Biochemist: A helical phenylalanine, flanked by acidic side chains, marks this site on the staphylococcal signal transduction protein TRAP.

The target sequence is: MLLSDGIKVGIHYMRRRHLMEILDVNKNYRIRFEDLVYIDKNNETKAYQPLDVIGNPIKESYVVLNYIKVLEGHSETFEQQCFEKDFYLEERDGFQGYYFLRLENDVDQYLIITLWQDVQYYEDWFASEGFQQAFREIIECDIVNCQLTYKISFYDETFKRAF

The starting minibinder, 71 residues long, is: MYVVTEELLKAVVERAIRRYFRENGPSEEERERVSERGLERRLRELIEAGVELTAIEVRALVFEMLDEFLR

Predicted structure:
């Protein structure tokens, strides 16, 4: 079969995006889920390219952000590890979404976002083998130069959407 | 747009296959009939023909191929 226009059309349909934003009113921290994922904080915006997405963000969530900087020259290995390991996220009660992201125009900086219905569901996963024997090994690997973790409760009712 | 490289393709396909069987629950016999290398080869042919695919798109194509194969 030739590479057909039908395949190209199917790919274009799969690229339709679902706009959503999550705002932490206490910290002026906004996450916008568009074609890219934008982090707005302190009048600065950083754009992240999605490498993998599981699930969908929900307006009210407990959000964990893992900012990761990888040693120069090791980004492909880091990415392979993230795809090869199973974090057992999809089977968790209260799991809402997983975003594996790379900083736009940068080869060594990543952001992993996990979204949960509330903190207790995250803590159950944190105690599990999915985190302790898979996810933790990724973020504490010797090719990870540094990482920072933020845990943020978001809610969505500060906005009125007239349109 | 992050395009899956030839080096990353195997890991992305394997993850997609694991997710398909977790979500859809095919029998053990159906899992044994699936050729992981065959799926990878078909997708590699697309990449070699110049089709640019994200990991999300690779997953969607893997799901479509498995749905068709296991009907």
């Amino acid at each position: 079969m030739l590479l057909s226009d039908g395949i190209k059309v199917g790919i274009h349909y799969m690229r339709r995006r679902h706009l959503m934003e999550i705002l932490d009113v206490n910290k002026n921290y906004r996450i916008r889920f568009e074609d890219l994922v934008y982090i707005d904080k302190n009048n600065e915006t950083k754009a992240y390219q999605p490498l993998d997405v599981i699930g969908n963000p929900i307006k009210e969530s407990y959000v964990v952000l893992n900012y990761i900087k990888v040693l120069e020259g090791h980004s492909e290995t880091f990415e392979q590890q993230c795809f090869e390991k199973d974090f057992y996220l999809e089977e968790r009660d209260g799991f809402q979404g997983y975003y594996f992201l790379r900083l736009e125009n940068d080869v060594d900086q990543y952001l992993i976002i996990t979204l949960w219905q509330d903190v207790q569901y995250y803590e159950d996963w944190f105690a599990s083998e999915g985190f302790q024997q898979a996810f933790r090994e990724i973020i504490e690997c010797d090719i990870v130069n540094c990482q920072l973790t933020y845990k943020i409760s978001f809610y969505d009712e500060t906005f009125k959407r007239a349109f | 747009m992050y395009v899956v490289t030839e080096e990353l393709l195997k890991a992305v396909v394997e993850r997609a296959i694991r997710r398909y069987f977790r979500e859809n629950g095919p029998s053990e016999e159906e899992r044994e009939r699936v050729s992981e290398r065959g799926l990878e080869r078909r997708l590699r042919e697309l990449i070699e023909a110049g089709v640019e695919l994200t990991a999300i798109e690779v997953r969607a194509l893997v799901f479509e191929m498995l749905d068709e194969f296991l009907r």

Structural biologist: That is the target's F83, which meets binder helices 1 and 4. All structures and outcomes here are computed, not measured, and may be mistaken. Each trial edits the template, the best binder so far.

Biochemist: How does R15→K with E23→Q change affinity?

Structural biologist: It is predicted to raise it, and both edits enter the template. On helix 1, the arginine formed a salt bridge with target D52 and hydrogen-bonded to the C82 backbone. Lysine gives up the bridge but reaches the target backbone at C82, F83 and K85. Binder Q23 only grazes target E90.

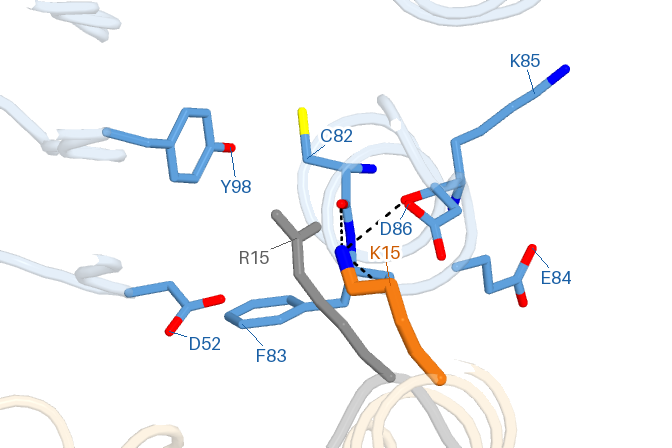
R15→K near target D52, C82, F83 and K85, with the old side chain gray, the new one orange and target residues blue. Only one of the repeated predictions is pictured each time, with dashes for its possible hydrogen bonds; the discussion ignores those that don't recur across predictions.

Biochemist: Is Y2→Q with A11→S and R22→N an upgrade?

Structural biologist: No, a large predicted downgrade, with no reliable placement on the target. The tyrosine lay against target L51 and F83, the alanine against F83 and E84, and the arginine paired with D86 and E91. Neutral polar replacements plausibly sacrifice both packing and charge attraction.

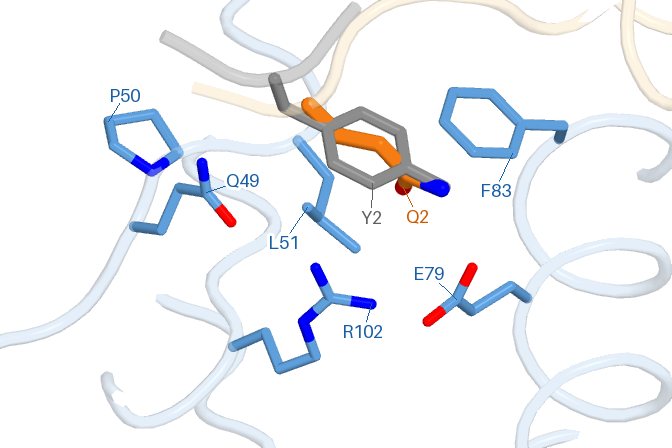
Y2→Q overlaid on the earlier pose, near target Q49, L51, E79 and F83.

Biochemist: If we introduce Y2→W, A55→S and E57→D, should we expect improvement?

Structural biologist: Yes, expect a large one; all three are kept. Tryptophan still covers target Q49, L51 and F83. On helix 4, alanine merely rested against target D52, whereas serine hydrogen-bonds to it and to the L51 backbone. That may help, though no edit is isolated. The shorter aspartate loses glutamate's contacts with target I11, M14 and R15.

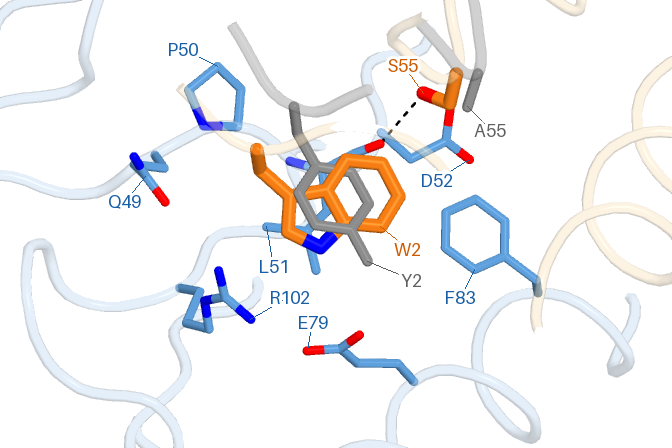
Y2→W and A55→S among target Q49, L51, D52 and F83.

Biochemist: Is binding diminished with M1→E and A11→F?

Structural biologist: Yes, predicted binding is greatly diminished, and no convincing complex emerges. The methionine only brushed target Q49, and the alanine Q80, F83 and E84. A bulky ring may not fit between helix 1 and that surface, though the new charge could also matter.

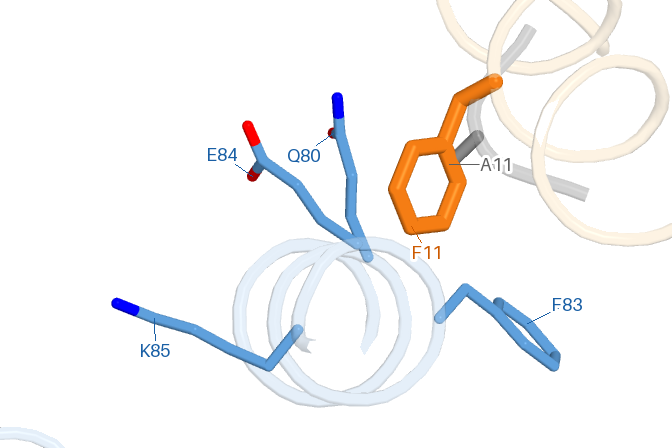
A11→F beside target Q80, F83 and E84.

Biochemist: Where does the variant with K15→A, R18→E and I56→L land relative to the template?

Structural biologist: Far below it in the predictions, with its position uncertain. The lysine paired with target D52, the arginine bonded to the F83 and E84 backbone, and the isoleucine touched V53. Removing one positive charge and reversing another probably suits this acidic patch poorly.

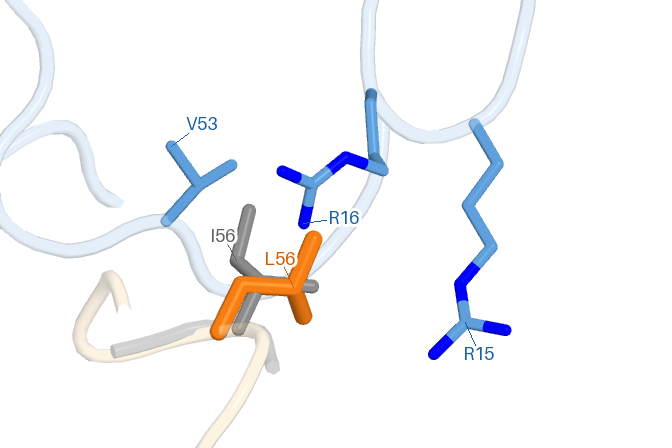
I56→L overlaid on the earlier pose, near target R15, R16 and V53.

Biochemist: Estimate whether E7→K with F63→Y improves, impairs or maintains binding.

Structural biologist: It is expected to improve it, and both edits carry forward. The glutamate, early in helix 1, sat near target E76. Lysine turns that like-charge encounter into a salt bridge, the likelier explanation since binder position 63 makes no lasting contact either way.

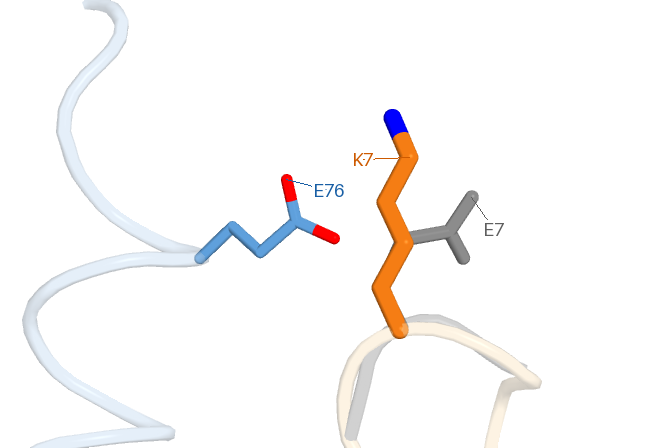
E7→K beside target E76, with the old binder overlaid on the new pose.

Biochemist: How do K15→T, V51→A and L61→Y change affinity?

Structural biologist: They are predicted to lower it sharply, leaving no dependable binding arrangement. Threonine lacks the reach and charge with which lysine lay across target F83 and paired with D52. The valine and leucine made little or no contact, but their replacements may contribute.

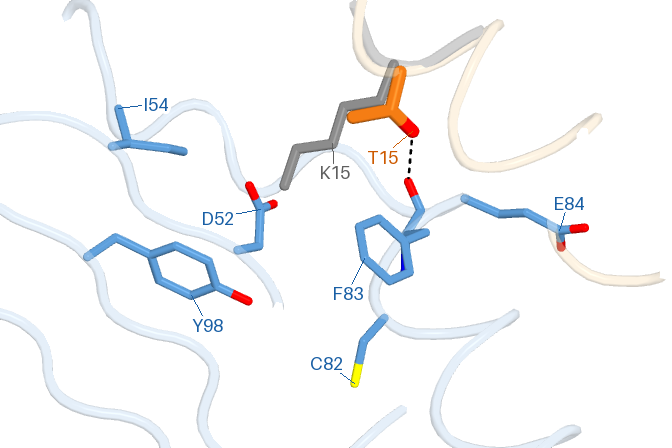
K15→T near target D52, C82 and F83.

Biochemist: Is R59→I with R71→N an upgrade?

Structural biologist: No, more of a predicted sidegrade, so the template stands. On helix 4, isoleucine loses arginine's salt bridge to target D52 and its bond to the V53 backbone. Binder R19 picks up target D52, perhaps compensating. The binder's terminal position 71 stays out of contact.

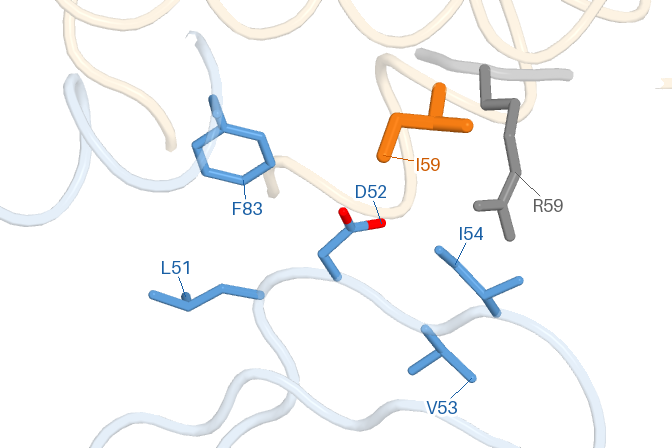
R59→I near target L51, D52, V53 and F83.

Biochemist: With W2→R, E52→K and I56→L, should we expect a better binder?

Structural biologist: Yes, improvement is expected, and this becomes the template. In the opening loop, arginine loses tryptophan's contact with target F83 but pairs with E79, despite lying near positive R102. The leucine contacts target P50 and L51, where isoleucine met V53. Binder position 52 loses its backbone bond to target R15. The credit cannot be divided.

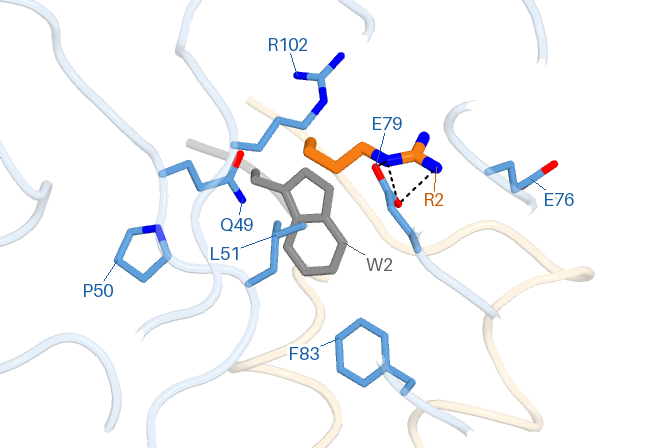
W2→R among target Q49, L51, E79 and R102.

Biochemist: Is binding diminished with R31→Q, R59→I and F69→T?

Structural biologist: No, it is modelled as undiminished but no better, so none is kept. Isoleucine again drops the polar links to target D52 and V53, while binder K15 gains bonds to the target backbone at C82 and K85. The other edits lie outside the interface.

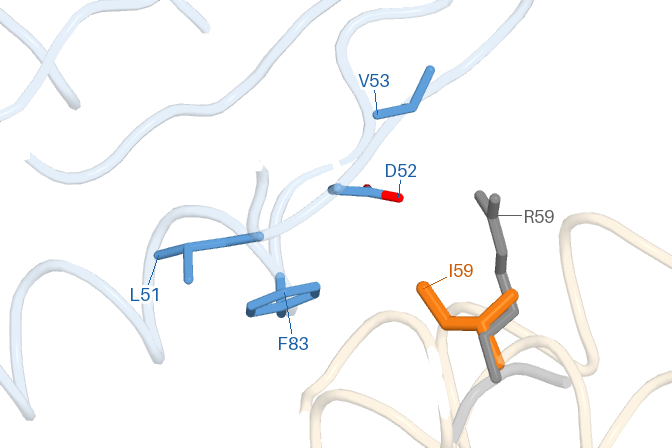
R59→I beside target L51, D52 and V53.

Biochemist: Where do T5→I, R59→Q and E68→W put us?

Structural biologist: Far below the template, by prediction, and without a trustworthy pose. The loop threonine hydrogen-bonded to target E76, which isoleucine's side chain cannot do. Losing binder R59 was tolerated before, so I suspect the threonine edit, without excluding the glutamine or the tryptophan, which replaces a noncontacting glutamate.

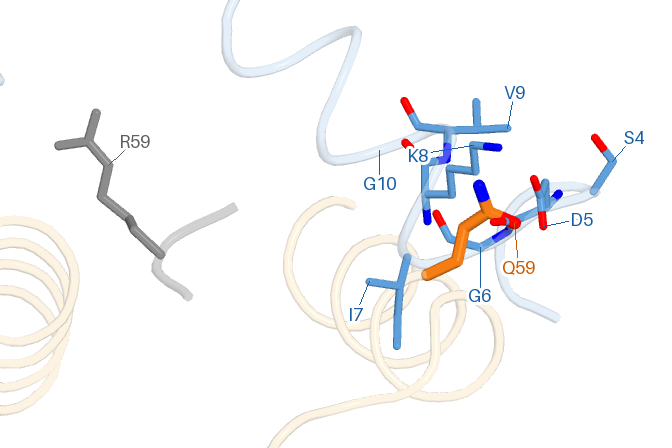
R59→Q overlaid on the earlier pose, with target G6, I7 and G10.

Biochemist: What is your estimate for E6→L, E14→N and R59→I?

Structural biologist: They likely maintain predicted binding, and the template stays. Neither helix 1 position engages the target before or after. Isoleucine only skims target L51 and D52, again suggesting that this arginine's salt bridge is dispensable.

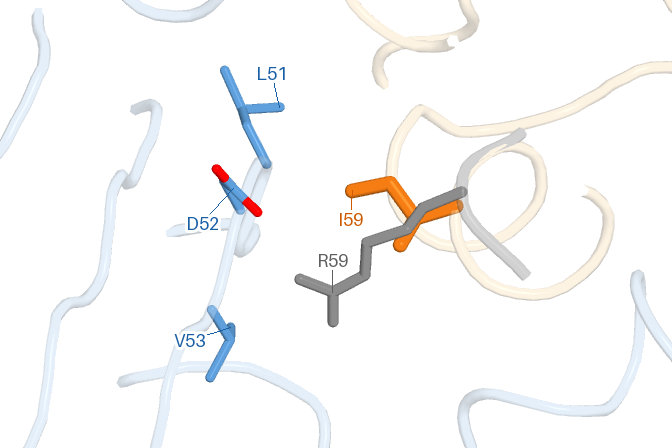
R59→I with target L51, D52 and V53.

Biochemist: How does T5→S with E6→L change affinity?

Structural biologist: Computed affinity is about unchanged, so neither is adopted. Serine loses threonine's packing against target E76 but preserves the hydrogen bond, suggesting that the hydroxyl is the useful part. The leucine makes no lasting contact.

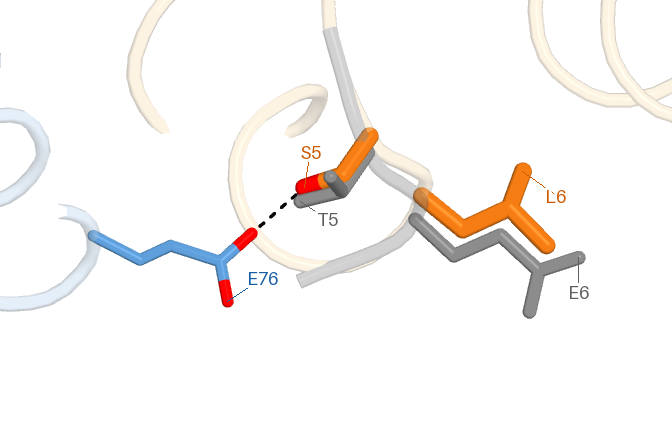
T5→S and E6→L with target E76.

Biochemist: Is L39→I with L46→A an upgrade?

Structural biologist: No, a predicted sidegrade, and it is not retained. Both sit on helix 3. Alanine gives up leucine's contact with target I7, apparently at little cost, and binder position 39 stays off the target.

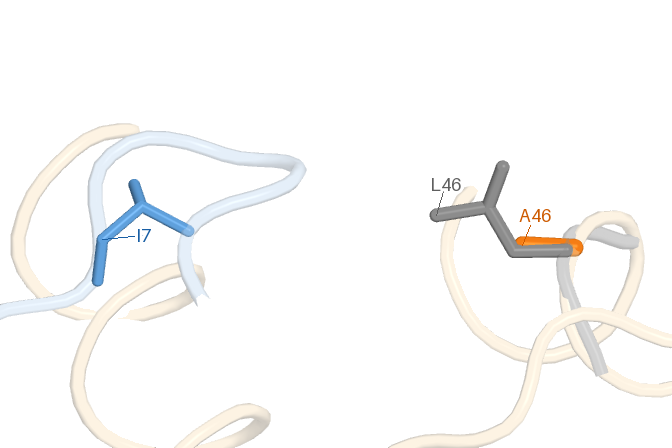
L46→A near target I7.

Biochemist: If we introduce V3→Y and T5→S, should the binder improve?

Structural biologist: No, expect no meaningful change, and the template holds. The binder shifts on the target, yet serine preserves the hydrogen bond to target E76. Tyrosine, like the loop valine it replaces, finds no stable partner there.

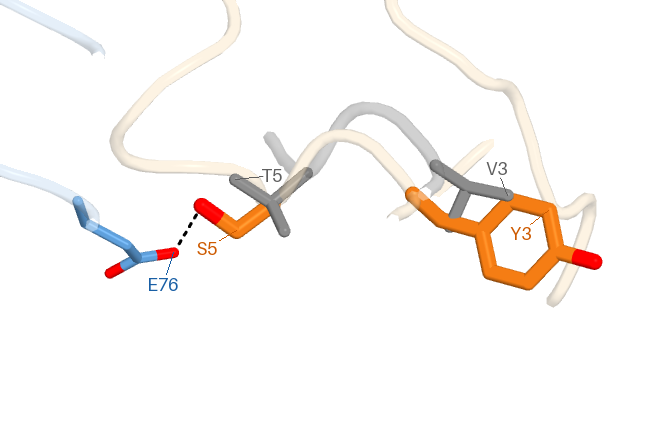
T5→S and V3→Y with target E76.

Biochemist: Is binding diminished with K15→D, R18→F and S55→W?

Structural biologist: Yes, severely in the prediction, which cannot place the binder reliably. Aspartate puts negative charge where lysine paired with target D52. Phenylalanine cannot replace arginine's bonds to the target's F83 and E84 backbone, and tryptophan may crowd the spot where serine bonded to target L51. Any could be responsible.

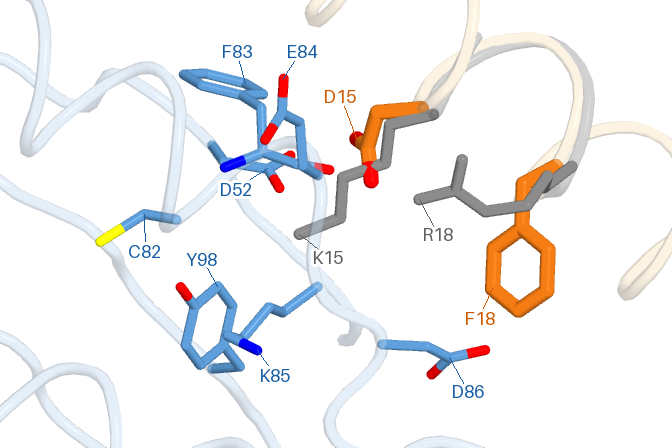
K15→D and R18→F overlaid on the earlier pose, near target D52, F83 and E84.

Biochemist: Where does Q23→L with L53→G land?

Structural biologist: It is predicted far below the template, and the contacts do not explain why. Binder position 23 still grazes target E90, and binder position 53 has no lasting contact either way. Glycine might loosen the loop before helix 4, but that is conjecture.

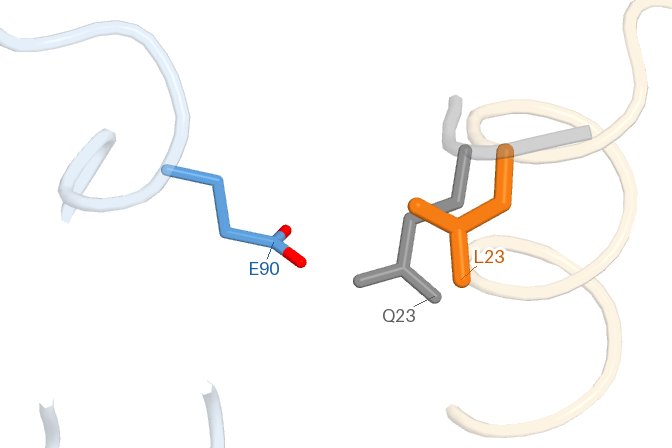
Q23→L beside target E90.

Biochemist: Estimate the effect of V12→F, Q23→L and L56→M.

Structural biologist: They are expected to impair binding greatly, and no clear docking arrangement remains. The helix 1 valine sat against target F83, and the helix 4 leucine against P50 and L51. Phenylalanine may overfill the valine's space, although the edits are not separated.

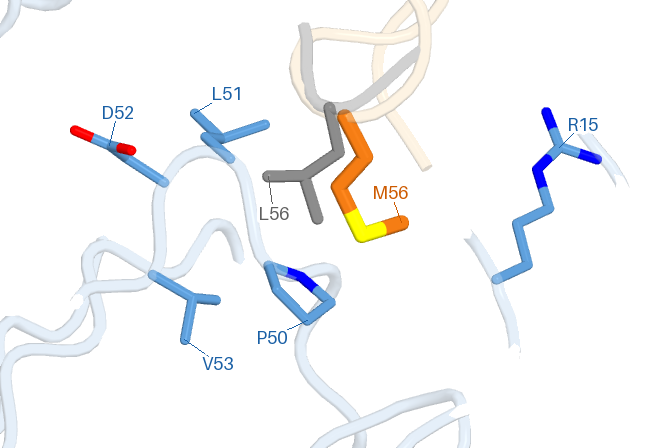
L56→M overlaid on the earlier pose, near target P50, L51 and V53.

Biochemist: How does Q23→R with R59→V change affinity?

Structural biologist: It is predicted to lower it. The new arginine forms a salt bridge with target E90, but valine loses the links to D52 and V53, and binder S55 leaves target F83. Since isoleucine was tolerated at binder position 59, the lost charge alone seems insufficient; valine's smaller size or the added arginine may matter.

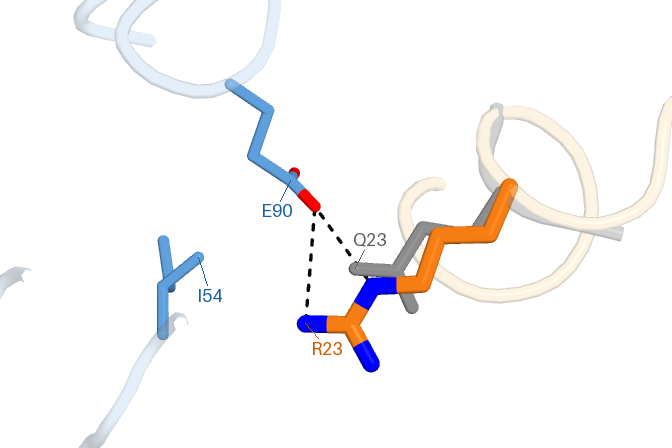
Q23→R near target I54 and E90.

Biochemist: Which design comes out best overall?

Structural biologist: The template from the ninth trial, predicted to be far better than the start, with a confidently modelled interface. Its net edits are Y2→R, E7→K, R15→K, E23→Q, E52→K, A55→S, I56→L, E57→D and F63→Y.

Its sequence is: MRVVTEKLLKAVVEKAIRRYFRQNGPSEEERERVSERGLERRLRELIEAGVKLTSLDVRALVYEMLDEFLR

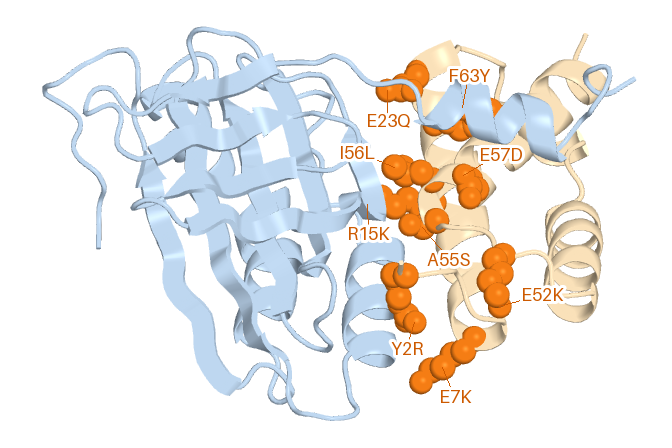
The final complex, with the target pale blue, the binder pale orange and side chains that differ from the start as orange spheres.

Biochemist: What does this target want from a binder?

Structural biologist: The predictions favor snug packing around target F83, surrounded by positive side chains. Binder V12, K15 and S55 enclose that ring, with the lysine pairing with target D52 and the small serine bonding to the L51 backbone. Binder R18 bonds to the target backbone at F83 and E84, while binder R2, K7, R19 and R22 meet the target's acidic E79, E76, E90 and D86. A hydroxyl at binder position 5 appears to suit target E76, and binder L56 supplies hydrophobic contact with target P50 and L51. Binder position 59 tolerates isoleucine, and 46 alanine.

The predictions disfavor variants that remove positive charge at binder positions 15, 18 or 22, put bulky rings at 11, 12 or 55, or place glycine at 53. Because those edits came in combinations, each individual warning remains an inference.